# Fitting a minibinder to a pentapeptide repeat protein

The binder covers a patch of strands and loops where leucine and phenylalanine side chains lie among charged ones. This surface belongs to a pentapeptide repeat-containing protein from Bacteroidota, and the sequence shown may be just one domain of it.

Target: MDYIADKIFKNKSFIDFGLSIKSFEFCQFKNCDFSNSRLNNISFLECTFSDCNFSEVKIEHTAFKDVFFENCKLLGMQFQDSNPFLLQMRFTKCNLNLSSFYQVNLKQTSFIQCSLIETDFTESNLYAACFSNSDLSGAVFEHCDLQKADFRTAQNFIFDLNRNKVKGAKFSRENLMGLLIHYNIEIE

Starting design, a 67-residue minibinder that meets the target with two helices: MTEAELIRKRKIRISKDFIKILDNARDEAEREYEDEGTITAEEYAGKIAEADGLKARLQARLASLEQ

The structures here are computed rather than measured, so every effect on binding is a prediction. Each variant is built from and compared with the template, the best design so far.

## The middle of the site and its flanks

Problem: The binder's Phe18 lies against the target's Leu45, Glu46, Lys65 and Asp66, and its Lys47 against the target's Phe85. What do F18K and K47T do together?

Solution: The variant is a poorer predicted binder, with no reliable pose. Losing the ring or shortening residue 47 could each remove useful packing. The starting design remains the template.

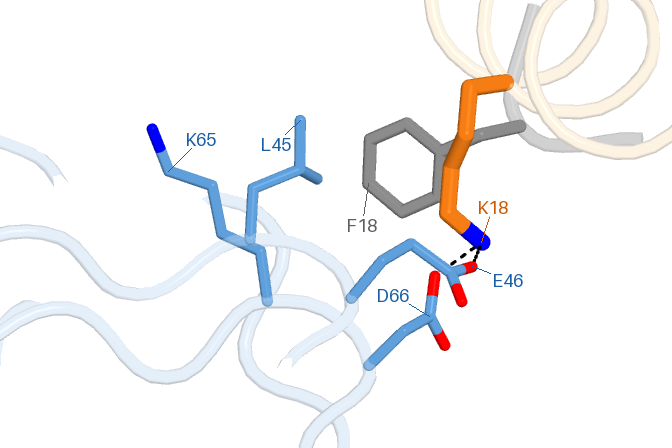
F18K is shown with the target's Leu45, Glu46, Lys65 and Asp66, with the old side chain gray, the new one orange and target residues blue. Only one of the repeated predictions is pictured each time, with dashes for its possible hydrogen bonds; the discussion ignores those that don't recur across predictions.

Problem: Binder Leu22 touches target Leu86. Binder Glu50 pairs with target Lys65 and touches Phe85, while binder Arg57 pairs with target Glu25 and touches Tyr3. How does L22V with E50A and R57M fare?

Solution: The set is predicted to be deleterious and is dropped. Its placement is uncertain, but neither alanine nor methionine can form a salt bridge, a plausible cost.

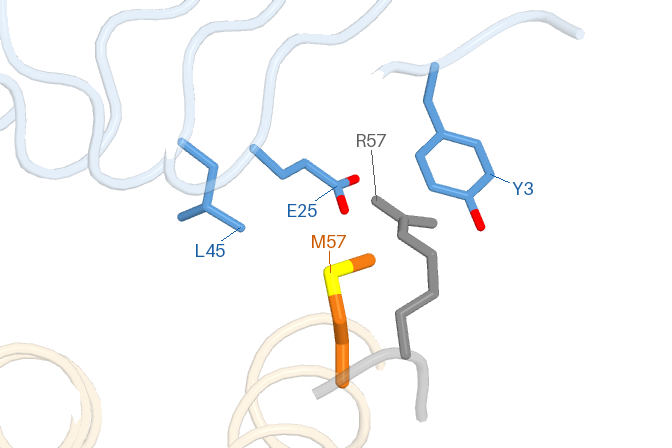
R57M is shown with the target's Tyr3, Glu25 and Leu45.

Problem: F18Y adds a hydroxyl to the binder ring that contacts target Leu45, Glu46, Lys65 and Asp66. What follows?

Solution: This variant is a better predicted binder and becomes the template. Tyr18 keeps target Leu45 and Asp66, while the binder's Leu22 loses its packing on target Leu86. The contacts do not explain the gain, though a hydroxyl may suit such polar surroundings.

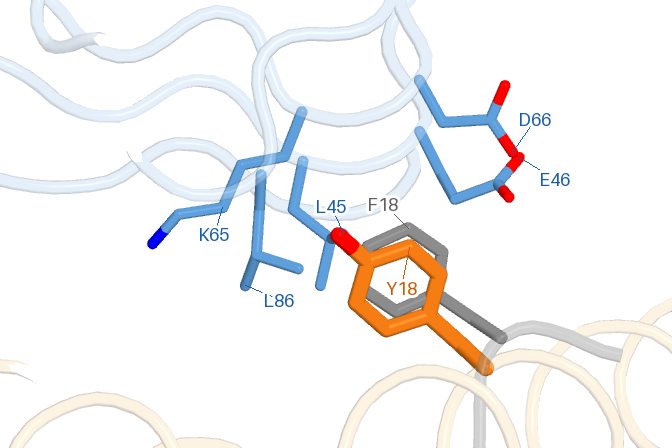
F18Y is shown with the target's Leu45, Glu46, Lys65, Asp66 and Leu86.

Problem: Binder Ile14 rests on target Phe26 and Glu46, and binder Glu50 meets target Lys65 and Phe85. What is the effect of I14Q with E50D?

Solution: The pair is predicted to be beneficial, and both substitutions are kept. Gln14 still touches Phe26, and Asp50 preserves the salt bridge and the Phe85 contact. The binder's Lys11, Tyr18 and Ala25 gain contacts with the target's Asp6, Glu46 and Leu86, respectively. The helices may settle more snugly, but neither substitution can be credited alone.

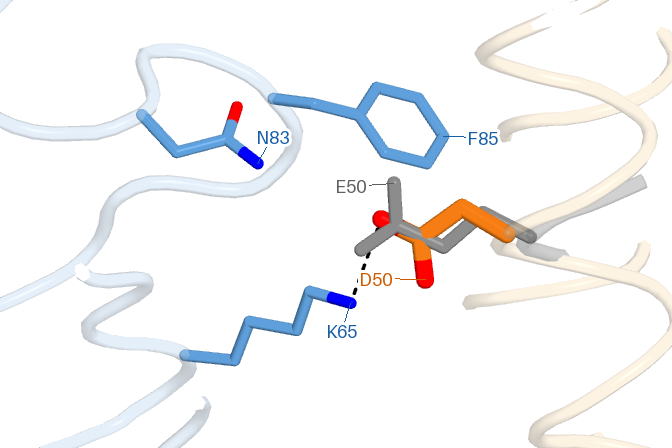
E50D is shown with the target's Lys65, Asn83 and Phe85.

## Around the target's two phenylalanines

Problem: Binder Ser15 only grazes target Phe26, while binder Ala25 sits against target Phe85 and Leu86. What happens with S15A and A25Q?

Solution: The result is a much poorer predicted binder, lacking a dependable pose, and is discarded. Glutamine may be too large or polar for that hydrophobic spot, although S15A could also contribute.

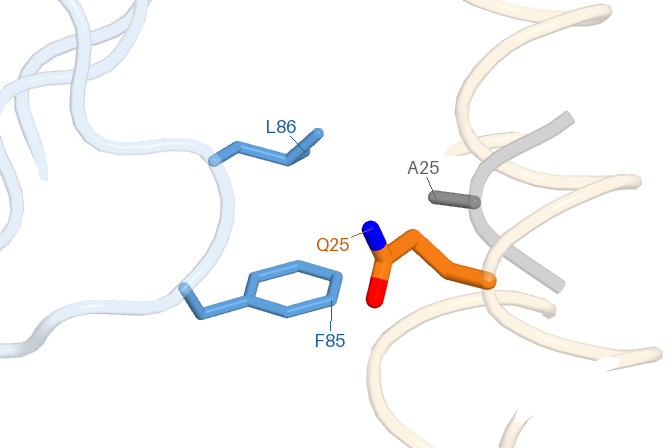
A25Q is shown with the target's Phe85 and Leu86.

Problem: Binder Ala51 touches target Phe85, and binder Arg61 forms a salt bridge to target Asp6 while lying on Phe26. How do A51L and R61Y compare with the template?

Solution: Together they are predicted to be strongly deleterious, so the template stands. With no trustworthy pose, crowding at Phe85 and loss of the charge facing Asp6 are only likely causes.

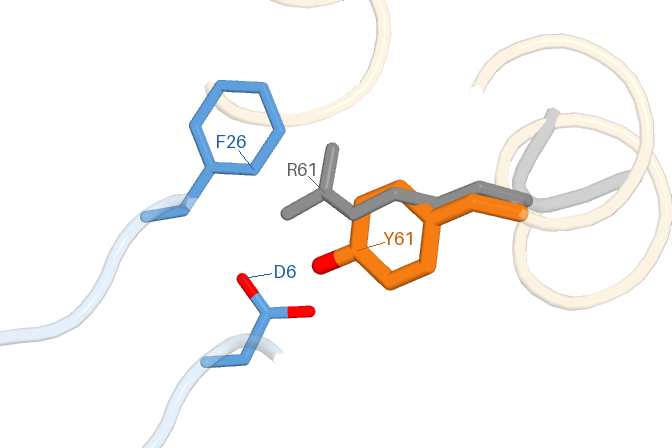
R61Y is shown on the template's pose, with the target's Asp6 and Phe26.

Problem: The binder's Lys47 and Asp50 both touch target Phe85, Asp50 also pairs with target Lys65, and binder Leu54 rests on target Leu45. What comes of K47W, D50W and L54V?

Solution: This is a far poorer predicted binder, and it is set aside. The model cannot place it with confidence. The tryptophans may overfill the space beside Phe85, and Lys65 loses its acidic partner.

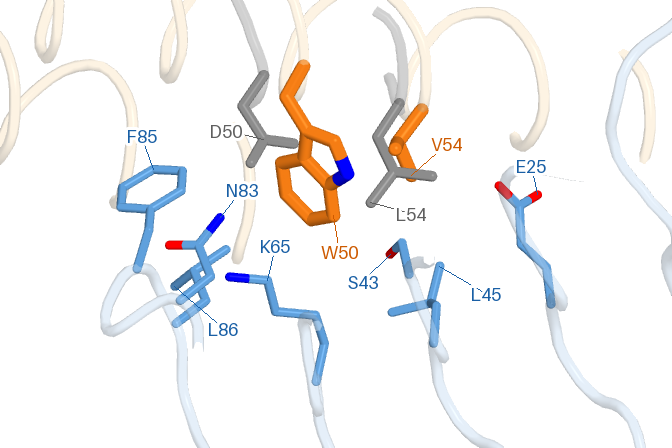
D50W and L54V are shown with target residues including Leu45, Lys65 and Phe85.

Problem: Binder Ala51 contacts target Phe85, binder Leu58 and Arg61 contact target Phe26, and Arg61 pairs with target Asp6. What do A51L, L58V and R61L do?

Solution: They are predicted to be highly deleterious and are not kept. No firm pose emerges. As with A51L and R61Y, residue 51 grows while residue 61 loses its charge, so these possible causes remain entangled, now with a shorter residue 58.

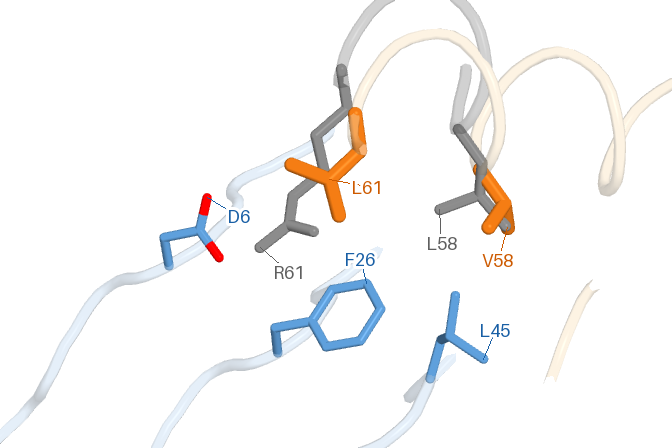
R61L and L58V are shown with the target's Asp6, Phe26 and Leu45.

## The first helix and its neighbours

Problem: Binder Tyr18 now packs against target Leu45 and Glu46. What does Y18F, which restores the original residue, do here?

Solution: It gives a much poorer predicted binder with no convincing pose, so tyrosine stays. Only the hydroxyl differs, which points to its importance in this template, although the contacts at this stage do not show why.

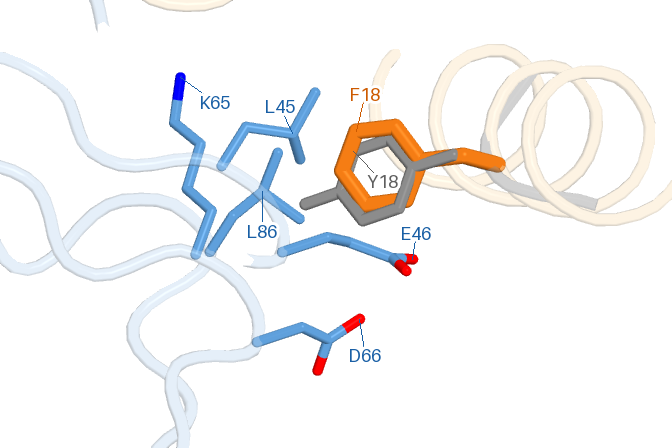
Y18F is shown on the template's pose, with the target's Leu45, Glu46, Lys65, Asp66 and Leu86.

Problem: Binder Leu22 just brushes target Leu86. How does L22V fare alone?

Solution: The substitution is predicted to be deleterious, and leucine is retained. Val22 also brushes Leu86, and binder Arg57 gains packing on target Glu25, so the contacts offer no explanation. Valine's weaker preference for helices is one possibility.

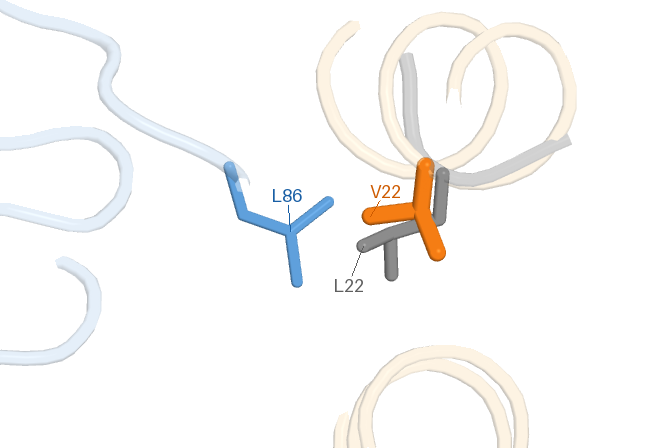
L22V is shown with the target's Leu86, with the template laid onto the variant's pose.

Problem: Binder Gln14 touches target Phe26, binder Lys47 and Asp50 touch target Phe85, and Asp50 pairs with target Lys65. What is the result of Q14W, K47M and D50Q?

Solution: The variant is a far poorer predicted binder and is dropped. Trp14 spreads over target Phe26, Leu45, Glu46 and Asp66, hydrogen bonding to Asp66, while binder Tyr18 loses Glu46. Met47 and Gln50 still touch Phe85, but Gln50 trades the salt bridge for a hydrogen bond to target Asn83. The added contacts may not make up for the lost charge pair.

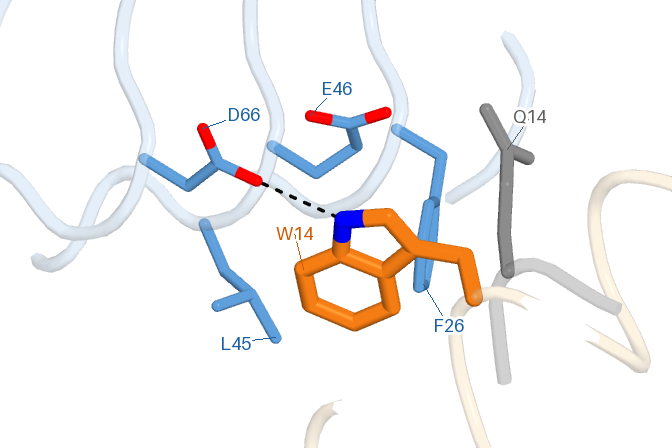
Q14W is shown with the target's Phe26, Leu45, Glu46 and Asp66.

Problem: Binder Gln14 and Ala51 touch target Phe26 and Phe85, respectively, and binder Arg57 touches target Tyr3 and pairs with Glu25. What do Q14V, A51F and R57F bring?

Solution: The combination is predicted to be severely deleterious, leaving the template unchanged. Its pose is unresolved. A ring at 51 may crowd Phe85, and a ring at 57 cannot balance the charge of Glu25.

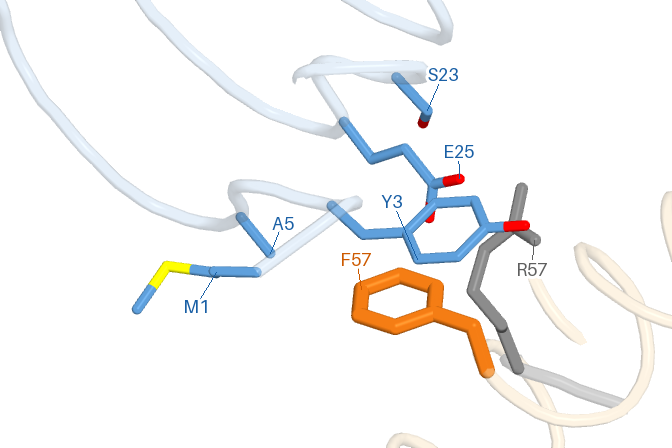
R57F is shown with target residues including Tyr3, Ser23 and Glu25.

## Along both helices

Problem: Binder Ser15 grazes target Phe26, binder Leu54 rests on target Leu45, and binder Arg61 meets target Asp6 and Phe26. How do S15R, L54V and R61K fare?

Solution: They yield a better predicted binder, which becomes the template. Arg15 forms a salt bridge with target Glu46, while Val54 and Lys61 keep their predecessors' contacts. Binder Gln14 leaves Phe26 and hydrogen bonds to target Asp66. Binder Tyr18 exchanges Leu45 for target Lys65 and hydrogen bonds to the backbone of target Leu86, and binder Lys11 leaves Asp6. The new polar links probably help, though no substitution is isolated.

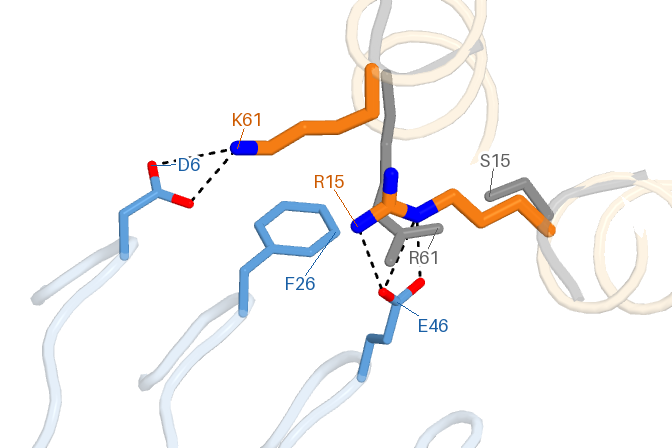
R61K and S15R are shown with the target's Asp6, Phe26 and Glu46, with the preceding design laid onto the variant's pose.

Problem: Binder Ala25 touches target Phe85, and binder Glu32 has no lasting target contact. What do A25G and E32Q do?

Solution: The pair is predicted to be roughly neutral and is not adopted. Gly25 only skims target Phe85 and Leu86, and Gln32 makes no stable contact either. The alanine's methyl group seems to contribute little.

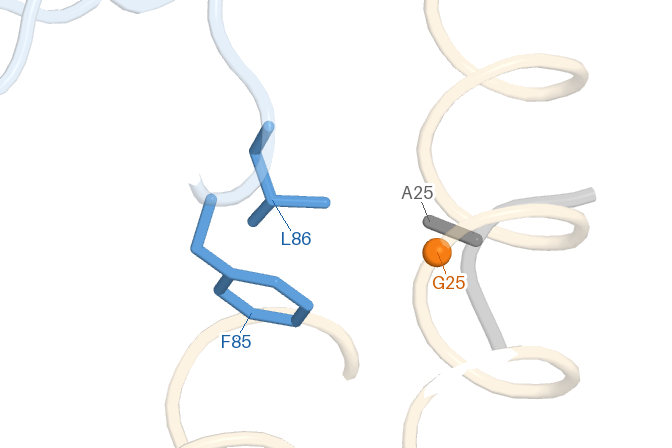
A25G is shown with the target's Phe85 and Leu86.

Problem: Binder Tyr18 contacts target Lys65, Asp66 and Gln88 and hydrogen bonds to the backbone of Leu86. Binder Leu22 touches Leu86, and binder Asp50 meets Lys65 and Phe85. What follows from Y18T, L22Q and D50S?

Solution: A much poorer predicted binder results, with no credible pose, and the template is kept. Threonine probably cannot match tyrosine's reach, glutamine puts a polar group by Leu86, and serine cannot form the salt bridge.

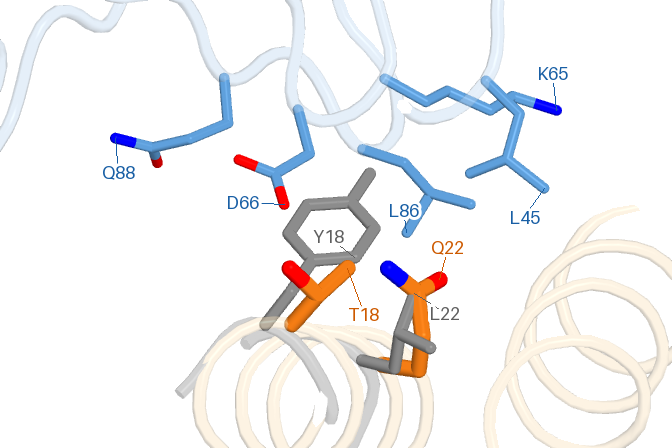
Y18T and L22Q are shown on the template's pose, with the target's Leu45, Lys65, Asp66, Leu86 and Gln88.

## What the target asks of a binder

The best design overall carries I14Q, S15R, F18Y, E50D, L54V and R61K. It is a far better predicted binder than the starting design, and its interface is modelled with confidence.

Final design: MTEAELIRKRKIRQRKDYIKILDNARDEAEREYEDEGTITAEEYAGKIADADGVKARLQAKLASLEQ

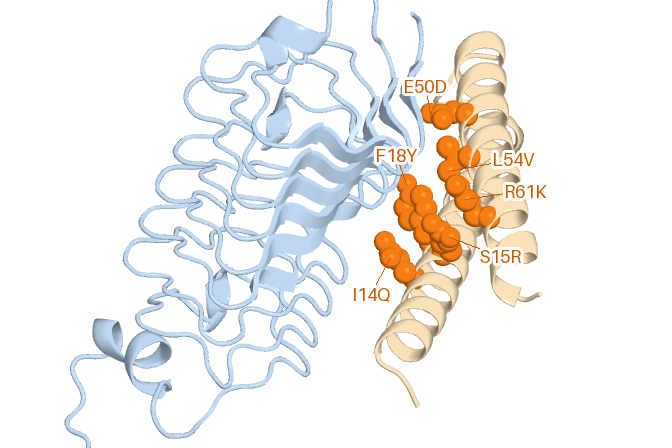
The final complex is shown with the target pale blue, the binder pale orange and the side chains that differ from the start as orange spheres.

The predictions favor tyrosine at binder position 18, where single substitutions twice put it ahead of phenylalanine. Around it, they favor complementary charges: Arg15 for target Glu46, an acid at 50 for target Lys65, Arg57 for target Glu25, and a base at 61 for target Asp6. Binder Gln14 adds a hydrogen bond to target Asp66. Support for these pairings comes from combined substitutions, so their separate worth is uncertain.

For packing, the favored design uses moderate aliphatic side chains: Ile21, Leu22, Val54 and Leu58 against the target's Gln88, Leu86, Leu45 and Phe26, respectively. Beside target Phe85, it keeps Lys47 and small residues at 25 and 51. The predictions argue against valine at 22, against adding bulk around Phe85, and against trading salt bridges for uncharged side chains, even where larger residues offer more contact.